Reshaping a minibinder for a PadR family regulator

The target is an archaeal DNA-binding transcriptional regulator of the PadR family.

Target sequence: MYDLTKFQRDILYVIAGQDEPHGLAIKDELEEYYENEIHHGRLYPNLDEVVDKGLVEKGKVDRRTNYYTITARGQRELEARREWEDQYVGELLSSTE

Starting minibinder sequence: SEEEEKKLLEELKEILGKAKTPEEALKAIEKAFDKYEGVEPLEVLVQAVLETGNYKLFREMIEFYLKSPYYDSDVFYDAGKLFEKIINQ

In silico complex, binder last:
């Protein structure tokens, strides 16, 4: 199991929820969530780190654009996180449907 | 095309030779990429840097890019990484 920063975990959620996003799409979604600008020097090294940890796969859409997709290991990490979260807040949040 | 690739290469070399600031270089290079949409820009940019030998300006341009929330996405970050890999072999 990898130790992820909060930012890297948020990156995983965004990638899992989007259909093979490129870096700009990830940045825009995170900026909307944080309500703050995200500089390239924060985004790209953290994307590379989650790729290096085997949680995300980096590929090429074309000659100009990379895409990112969650791996089976990354999916399992998110599933484990959700199960842990549900242990504490599952009943509380189930009344919001 | 191969002809458009040669045109992009020569334009990038001219930009690297004439730009006075990292920001000027970045903006001009980005416009050149848009002009030649059929050409893969990553390797051509790195080739232009190696051929001109203007490593200082290029590194300053990448640093400027990294400190910014602007400009087009992966190409500049990836070019910086590829360049350093080649230079440090």
């Amino acid at each position: 199991m990898y130790d992820l920063t909060k930012f890297q975990r948020d990156i995983l959620y965004v990638i899992a929820g989007q259909d093979e996003p490129h870096g700009l799409a990830i940045k825009d979604e995170l900026e909307e969530y944080y309500e703050n600008e995200i500089h390239h020097g924060r985004l790209y090294p953290n994307l590379d780190e989650v790729v290096d940890k085997g949680l995300v796969e980096k590929g090429k859409v074309d000659r100009r654009t990379n895409y990112y997709t969650i791996t089976a290991r990354g999916q399992r990490e998110l599933e484990a996180r959700r199960e842990w979260e549900d242990q504490y807040v599952g009943e509380l949040l189930s009344s919001t449907e | 095309s191969e002809e458009e690739e040669k045109k992009l290469l020569e334009e990038l070399k001219e930009i690297l030779g004439k730009a006075k600031t990292p920001e000027e270089a970045l903006k001009a290079i980005e416009k050149a990429f848009d002009k030649y949409e059929g050409v893969e820009p990553l390797e051509v940019l790195v080739q232009a840097v190696l051929e001109t030998g203007n490593y200082k300006l290029f590194r300053e341009m990448i640093e400027f890019y990294l400190k910014s929330p602007y400009y087009d996405s992966d190409v500049f970050y990836d070019a910086g990484k590829l360049f350093e890999k080649i230079i440090n072999q």

All structures and binding effects here are predicted from computer-generated models, not measured.

The first binder mutant carries K67E and Y70E, and predicted binding is essentially unchanged. Before and after, these positions hydrogen bond through their backbones to target H39 and H40, respectively, which may explain why different side chains are tolerated. The starting design remains the parent sequence.

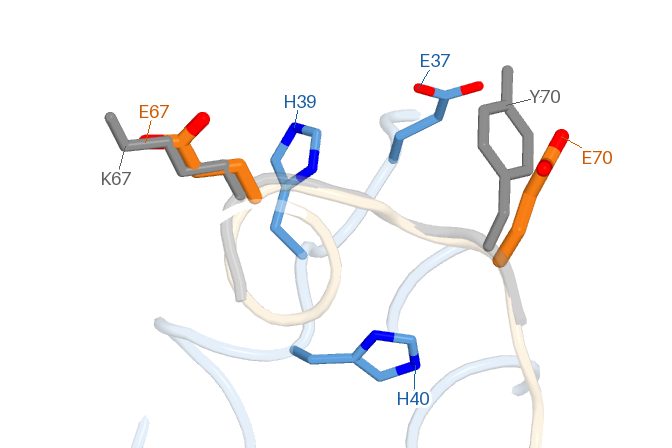
K67E and Y70E with target E37, H39 and H40, showing old side chains in gray, new ones in orange and target residues in blue. Throughout, dashed lines are the polar contacts of just the one model drawn; only those that persist from model to model count as bonds in the text.

With Y77F and D78A, the modelled interaction gets weaker. In the binder's fifth helix, Y77 lies against target Y44, P45 and D48 and hydrogen bonds to D48, while D78 forms a salt bridge with target K58 and a hydrogen bond with N66. The mutant cannot be placed reliably, but removing the hydroxyl and carboxylate plausibly costs those polar links.

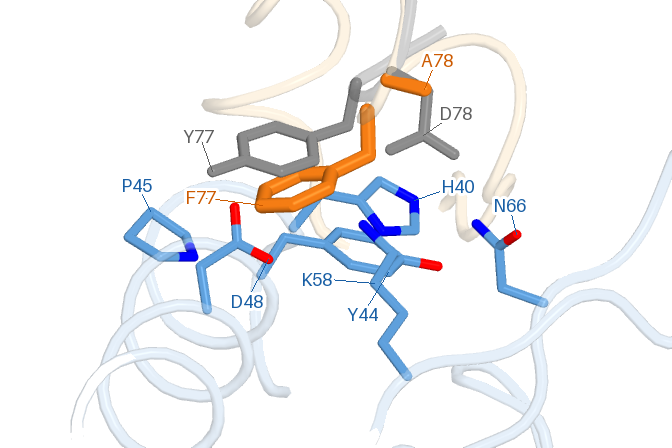
Y77F and D78A laid onto the parent's pose, with target Y44, P45, D48, K58 and N66.

Combining E37L with L66F reduces predicted binding. Binder E37, in a loop, only grazes target R63, whereas L66 in the fourth helix nestles against target H40 and G41 and bonds backbone to backbone with G41. A rigid ring might fit poorly there, though the mutant's position is too uncertain to tell.

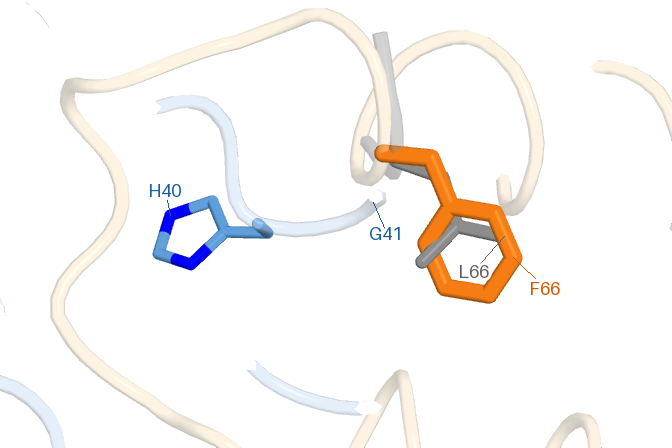
L66F with target H40 and G41.

The Y36S and D72F mutant is expected to be a stronger binder. Neither loop position had a steady target contact; now S36 brushes target R63 and F72 brushes H40. Binder Y71 gains packing with target L24, while binder L66 and D74 lose theirs with target H40 and N66, respectively. Such light new contacts do not clearly explain the gain. Both replacements enter the parent sequence.

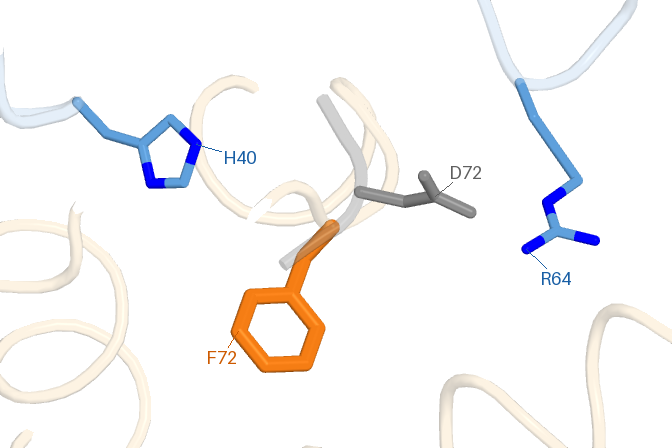
D72F with target H40 and R64.

D74Y with K81Q weakens the modelled interaction. In the parent's fifth helix, D74 packs against target Y44 and hydrogen bonds to it and to the N66 backbone, while binder K81 forms a salt bridge with target D48. No dependable pose emerges, but tyrosine may crowd the aspartate's site, and neutral glutamine cannot form an ion pair.

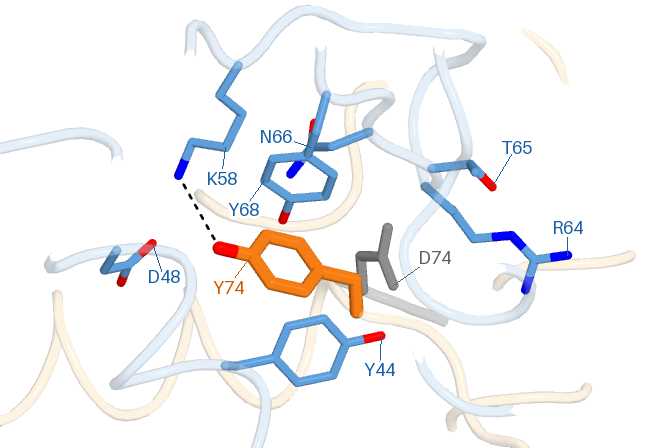
D74Y with target Y44, R64, T65 and N66.

F33Y and D78E leave predicted binding about the same. In the second helix, Y33 preserves the backbone hydrogen bond to target R63 and the packing against R64. The longer E78 still pairs with target K58, but loses the bond to N66 and approaches the negatively charged D48. Neither replacement is kept.

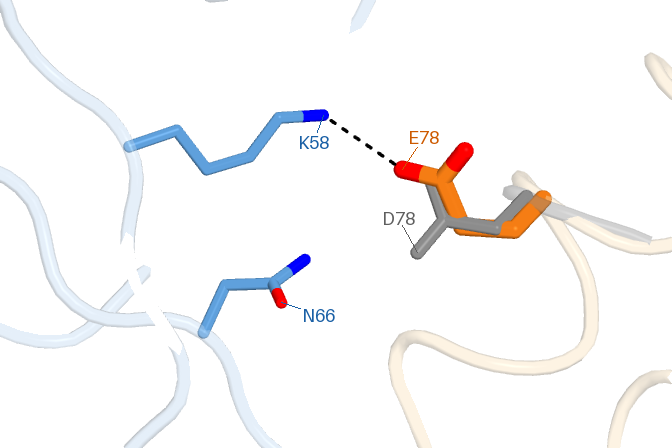
D78E with target K58 and N66.

When S36Y is paired with S73Y, predicted binding is reduced. The first restores the original tyrosine where serine lightly touches target R63; the second removes a loop serine that hydrogen bonds to target R64. Two bulky rings may be hard to accommodate beside these arginines, although the mutant's placement is unresolved.

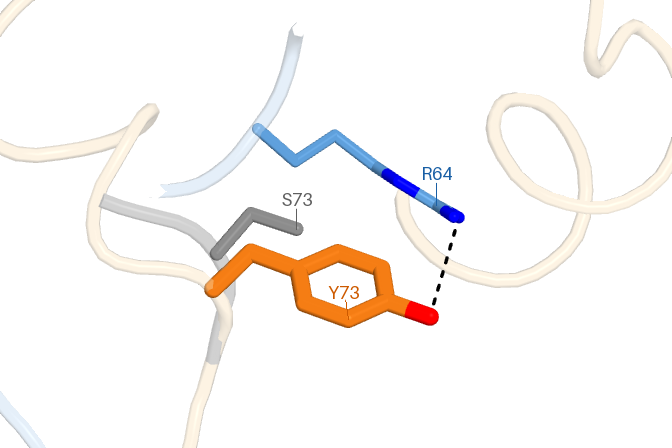
S73Y with target R64.

The mutant bearing L66V and P69M is expected to be a weaker binder. Binder L66 rests on target G41 and shares a backbone hydrogen bond with it. In the following loop, P69 sits against target E37 and H39, and its backbone bonds to K27. The new contacts are uncertain, but valine suits helices less well and methionine lacks proline's rigidity, so this segment may lose its shape.

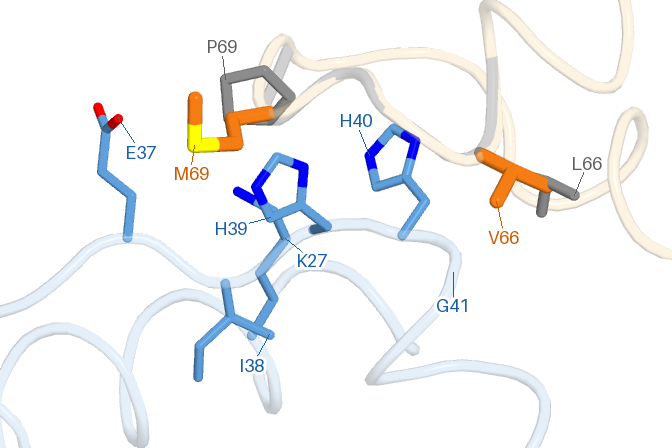
L66V and P69M with target K27, E37, H39, H40 and G41.

With Y65D and D74Q, the modelled interaction gets much weaker. Binder Y65, in the fourth helix, meets target H40 through packing and a backbone hydrogen bond, and binder D74 links target Y44 and N66. Losing the ring, disturbing the aspartate's bonds, or both could be responsible; there is no trustworthy pose to consult.

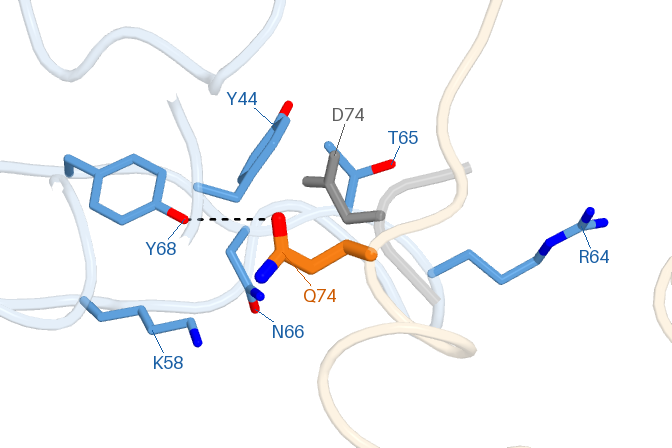
D74Q with target Y44, R64, T65 and N66.

Y70A and Y71M together reduce predicted binding. In this binder loop, A70 retains the backbone bond to target H40, and M71 still touches target L24. The visible loss lies elsewhere, as binder V75 stops packing against target R64. One or both tyrosines may help position the adjoining helix.

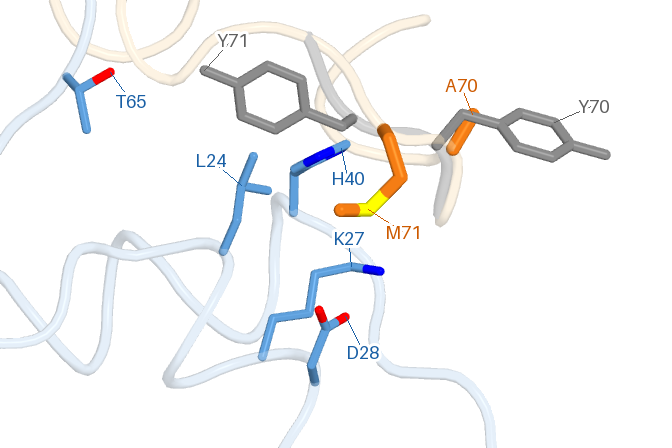
Y70A and Y71M with target L24, K27, D28, H40 and T65.

For Y77W with D78E, predicted binding is improved. Tryptophan keeps the packing against target Y44, P45 and D48 and the hydrogen bond to D48. E78 engages both target K58 and N66, despite the like charge of D48 nearby. Binder S73 now bonds to the target R64 backbone and binder D74 touches target T65, though binder K81 nears the positive target K58. Since D78E brought no gain alongside F33Y, the broader ring is a plausible contributor, but neither replacement is tested alone. Both join the parent sequence.

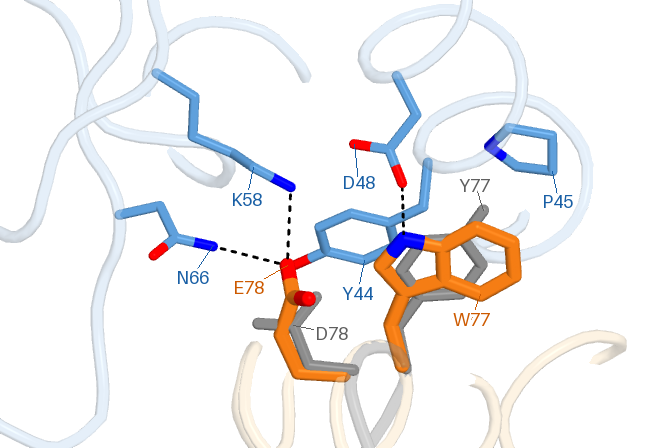
Y77W and D78E with target Y44, P45, D48, K58 and N66.

A mutant with E30N and E78N is expected to be a far weaker binder. E30, in the binder's second helix, only skims target R64, whereas E78 pairs with target K58 and bonds to N66. The model cannot settle on a pose, but as with alanine, losing the charge at position 78 is a reasonable suspect.

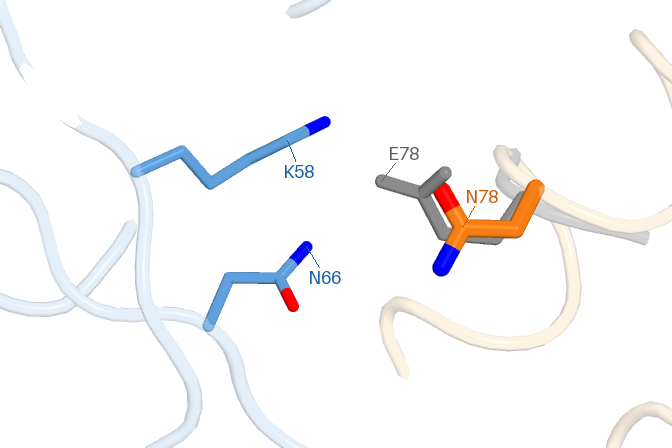
E78N with target K58 and N66.

F33W plus K67S makes the modelled interaction weaker. W33 keeps the backbone bond to target R63 and the packing against R64, and S67 keeps the backbone bond to target H39. These unchanged contacts do not explain the decline.

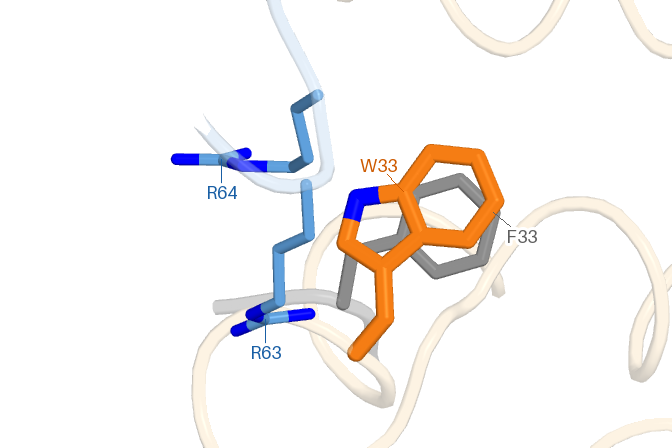
F33W with target R63 and R64.

With F33Y and D34K, predicted binding is reduced. The salt bridge from binder D34 to target R64 disappears, and neither replaced residue holds a steady contact. Binder V39 loses its hydrogen bond to target R63, and binder D74 its bonds to target Y44 and R64, although binder F72 gains packing with target H40. Because F33Y was tolerated earlier, the likelier cause is a positive lysine facing an arginine.

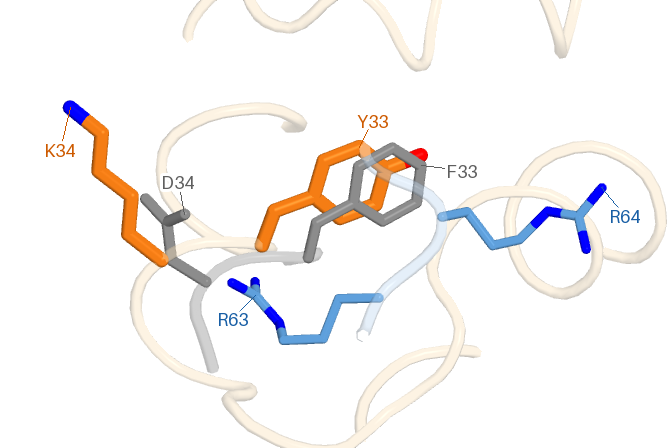
F33Y and D34K with target R63 and R64.

S68H and V75Q greatly weaken the modelled interaction. The small binder loop residue S68 makes backbone hydrogen bonds with target H40, and V75 in the fifth helix leans on target R64. Histidine may distort the loop, and glutamine may substitute poorly for a compact nonpolar group, but the mutant's arrangement remains undetermined.

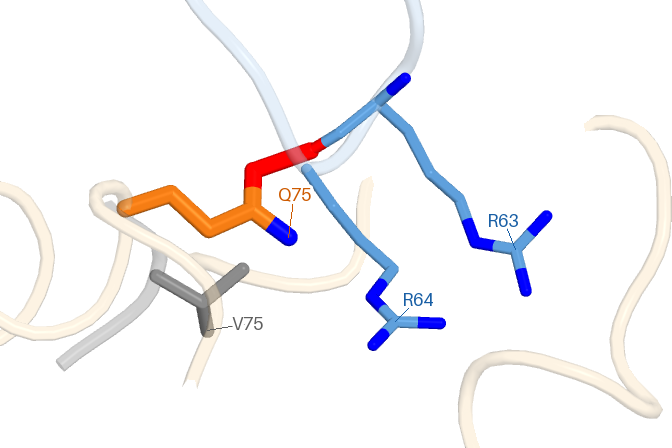
V75Q with target R63 and R64.

The E30M and S73D mutant is expected to be a much stronger binder. D73 packs against target R64 and forms a salt bridge with it, where serine bonded to its backbone. M30, like the glutamate before it, scarcely reaches R64. Binder Y65 gains a hydrogen bond and L66 gains packing, both with target Y44, and the binder Y71 backbone bonds to target H40. Meanwhile, binder Y65 and S68 each lose a backbone bond to target H40, and binder P69 loses its bond to target K27. The new charge pair is an appealing explanation, though M30 may contribute. Both replacements are kept.

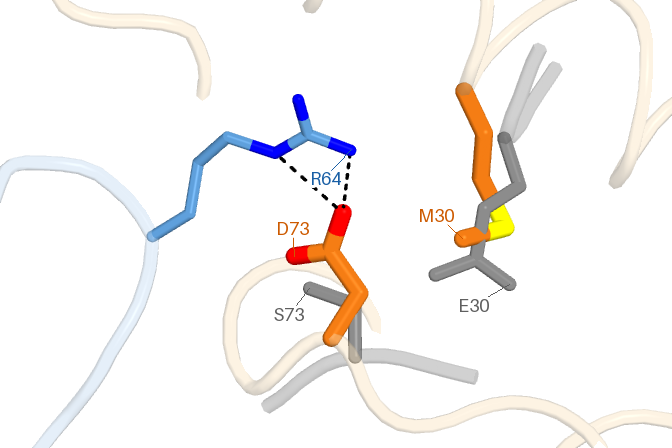
E30M and S73D with target R64.

This mutant is the best design overall. It carries E30M, Y36S, D72F, S73D, Y77W and D78E, and its predicted binding is greatly improved over the start, with a confidently modelled interface.

Final sequence: SEEEEKKLLEELKEILGKAKTPEEALKAIMKAFDKSEGVEPLEVLVQAVLETGNYKLFREMIEFYLKSPYYFDDVFWEAGKLFEKIINQ

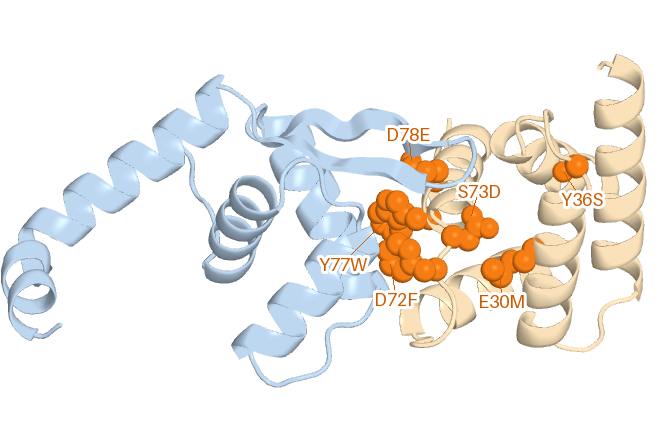
The whole final complex, with the target pale blue, the binder pale orange and side chains that differ from the start as orange spheres.

The predictions favor a binder that surrounds the target's R63 and R64 loop with negative charge and nonpolar surface. Binder D34 and D73 pair with target R64 while F33 and V75 pack against it. Nearby, binder P41 rests on target R63, and binder E40 pairs with target K60.

Along the binder's fifth helix, they favor an aspartate at 74 to link target Y44 and N66, and an aromatic hydrogen bond donor at 77 to cover target Y44, P45 and D48. An acid at 78 complements target K58, and a lysine at 81 complements target D48.

Around target H40 and G41, the favored design combines backbone hydrogen bonds with packing from binder Y65, L66 and F72, the last also reaching target G23 and L24. Glutamate is tolerated at binder 67 and 70, but a preserved backbone contact does not guarantee that a replacement is harmless.

The predictions argue against positive charge at binder 34, neutral residues at 78 and 81, added bulk at 68, 73 and 74, a polar side chain at 75, and giving up L66, P69 or the tyrosines at 65 and 71. Since every mutant changes two positions, each of these preferences remains an inference.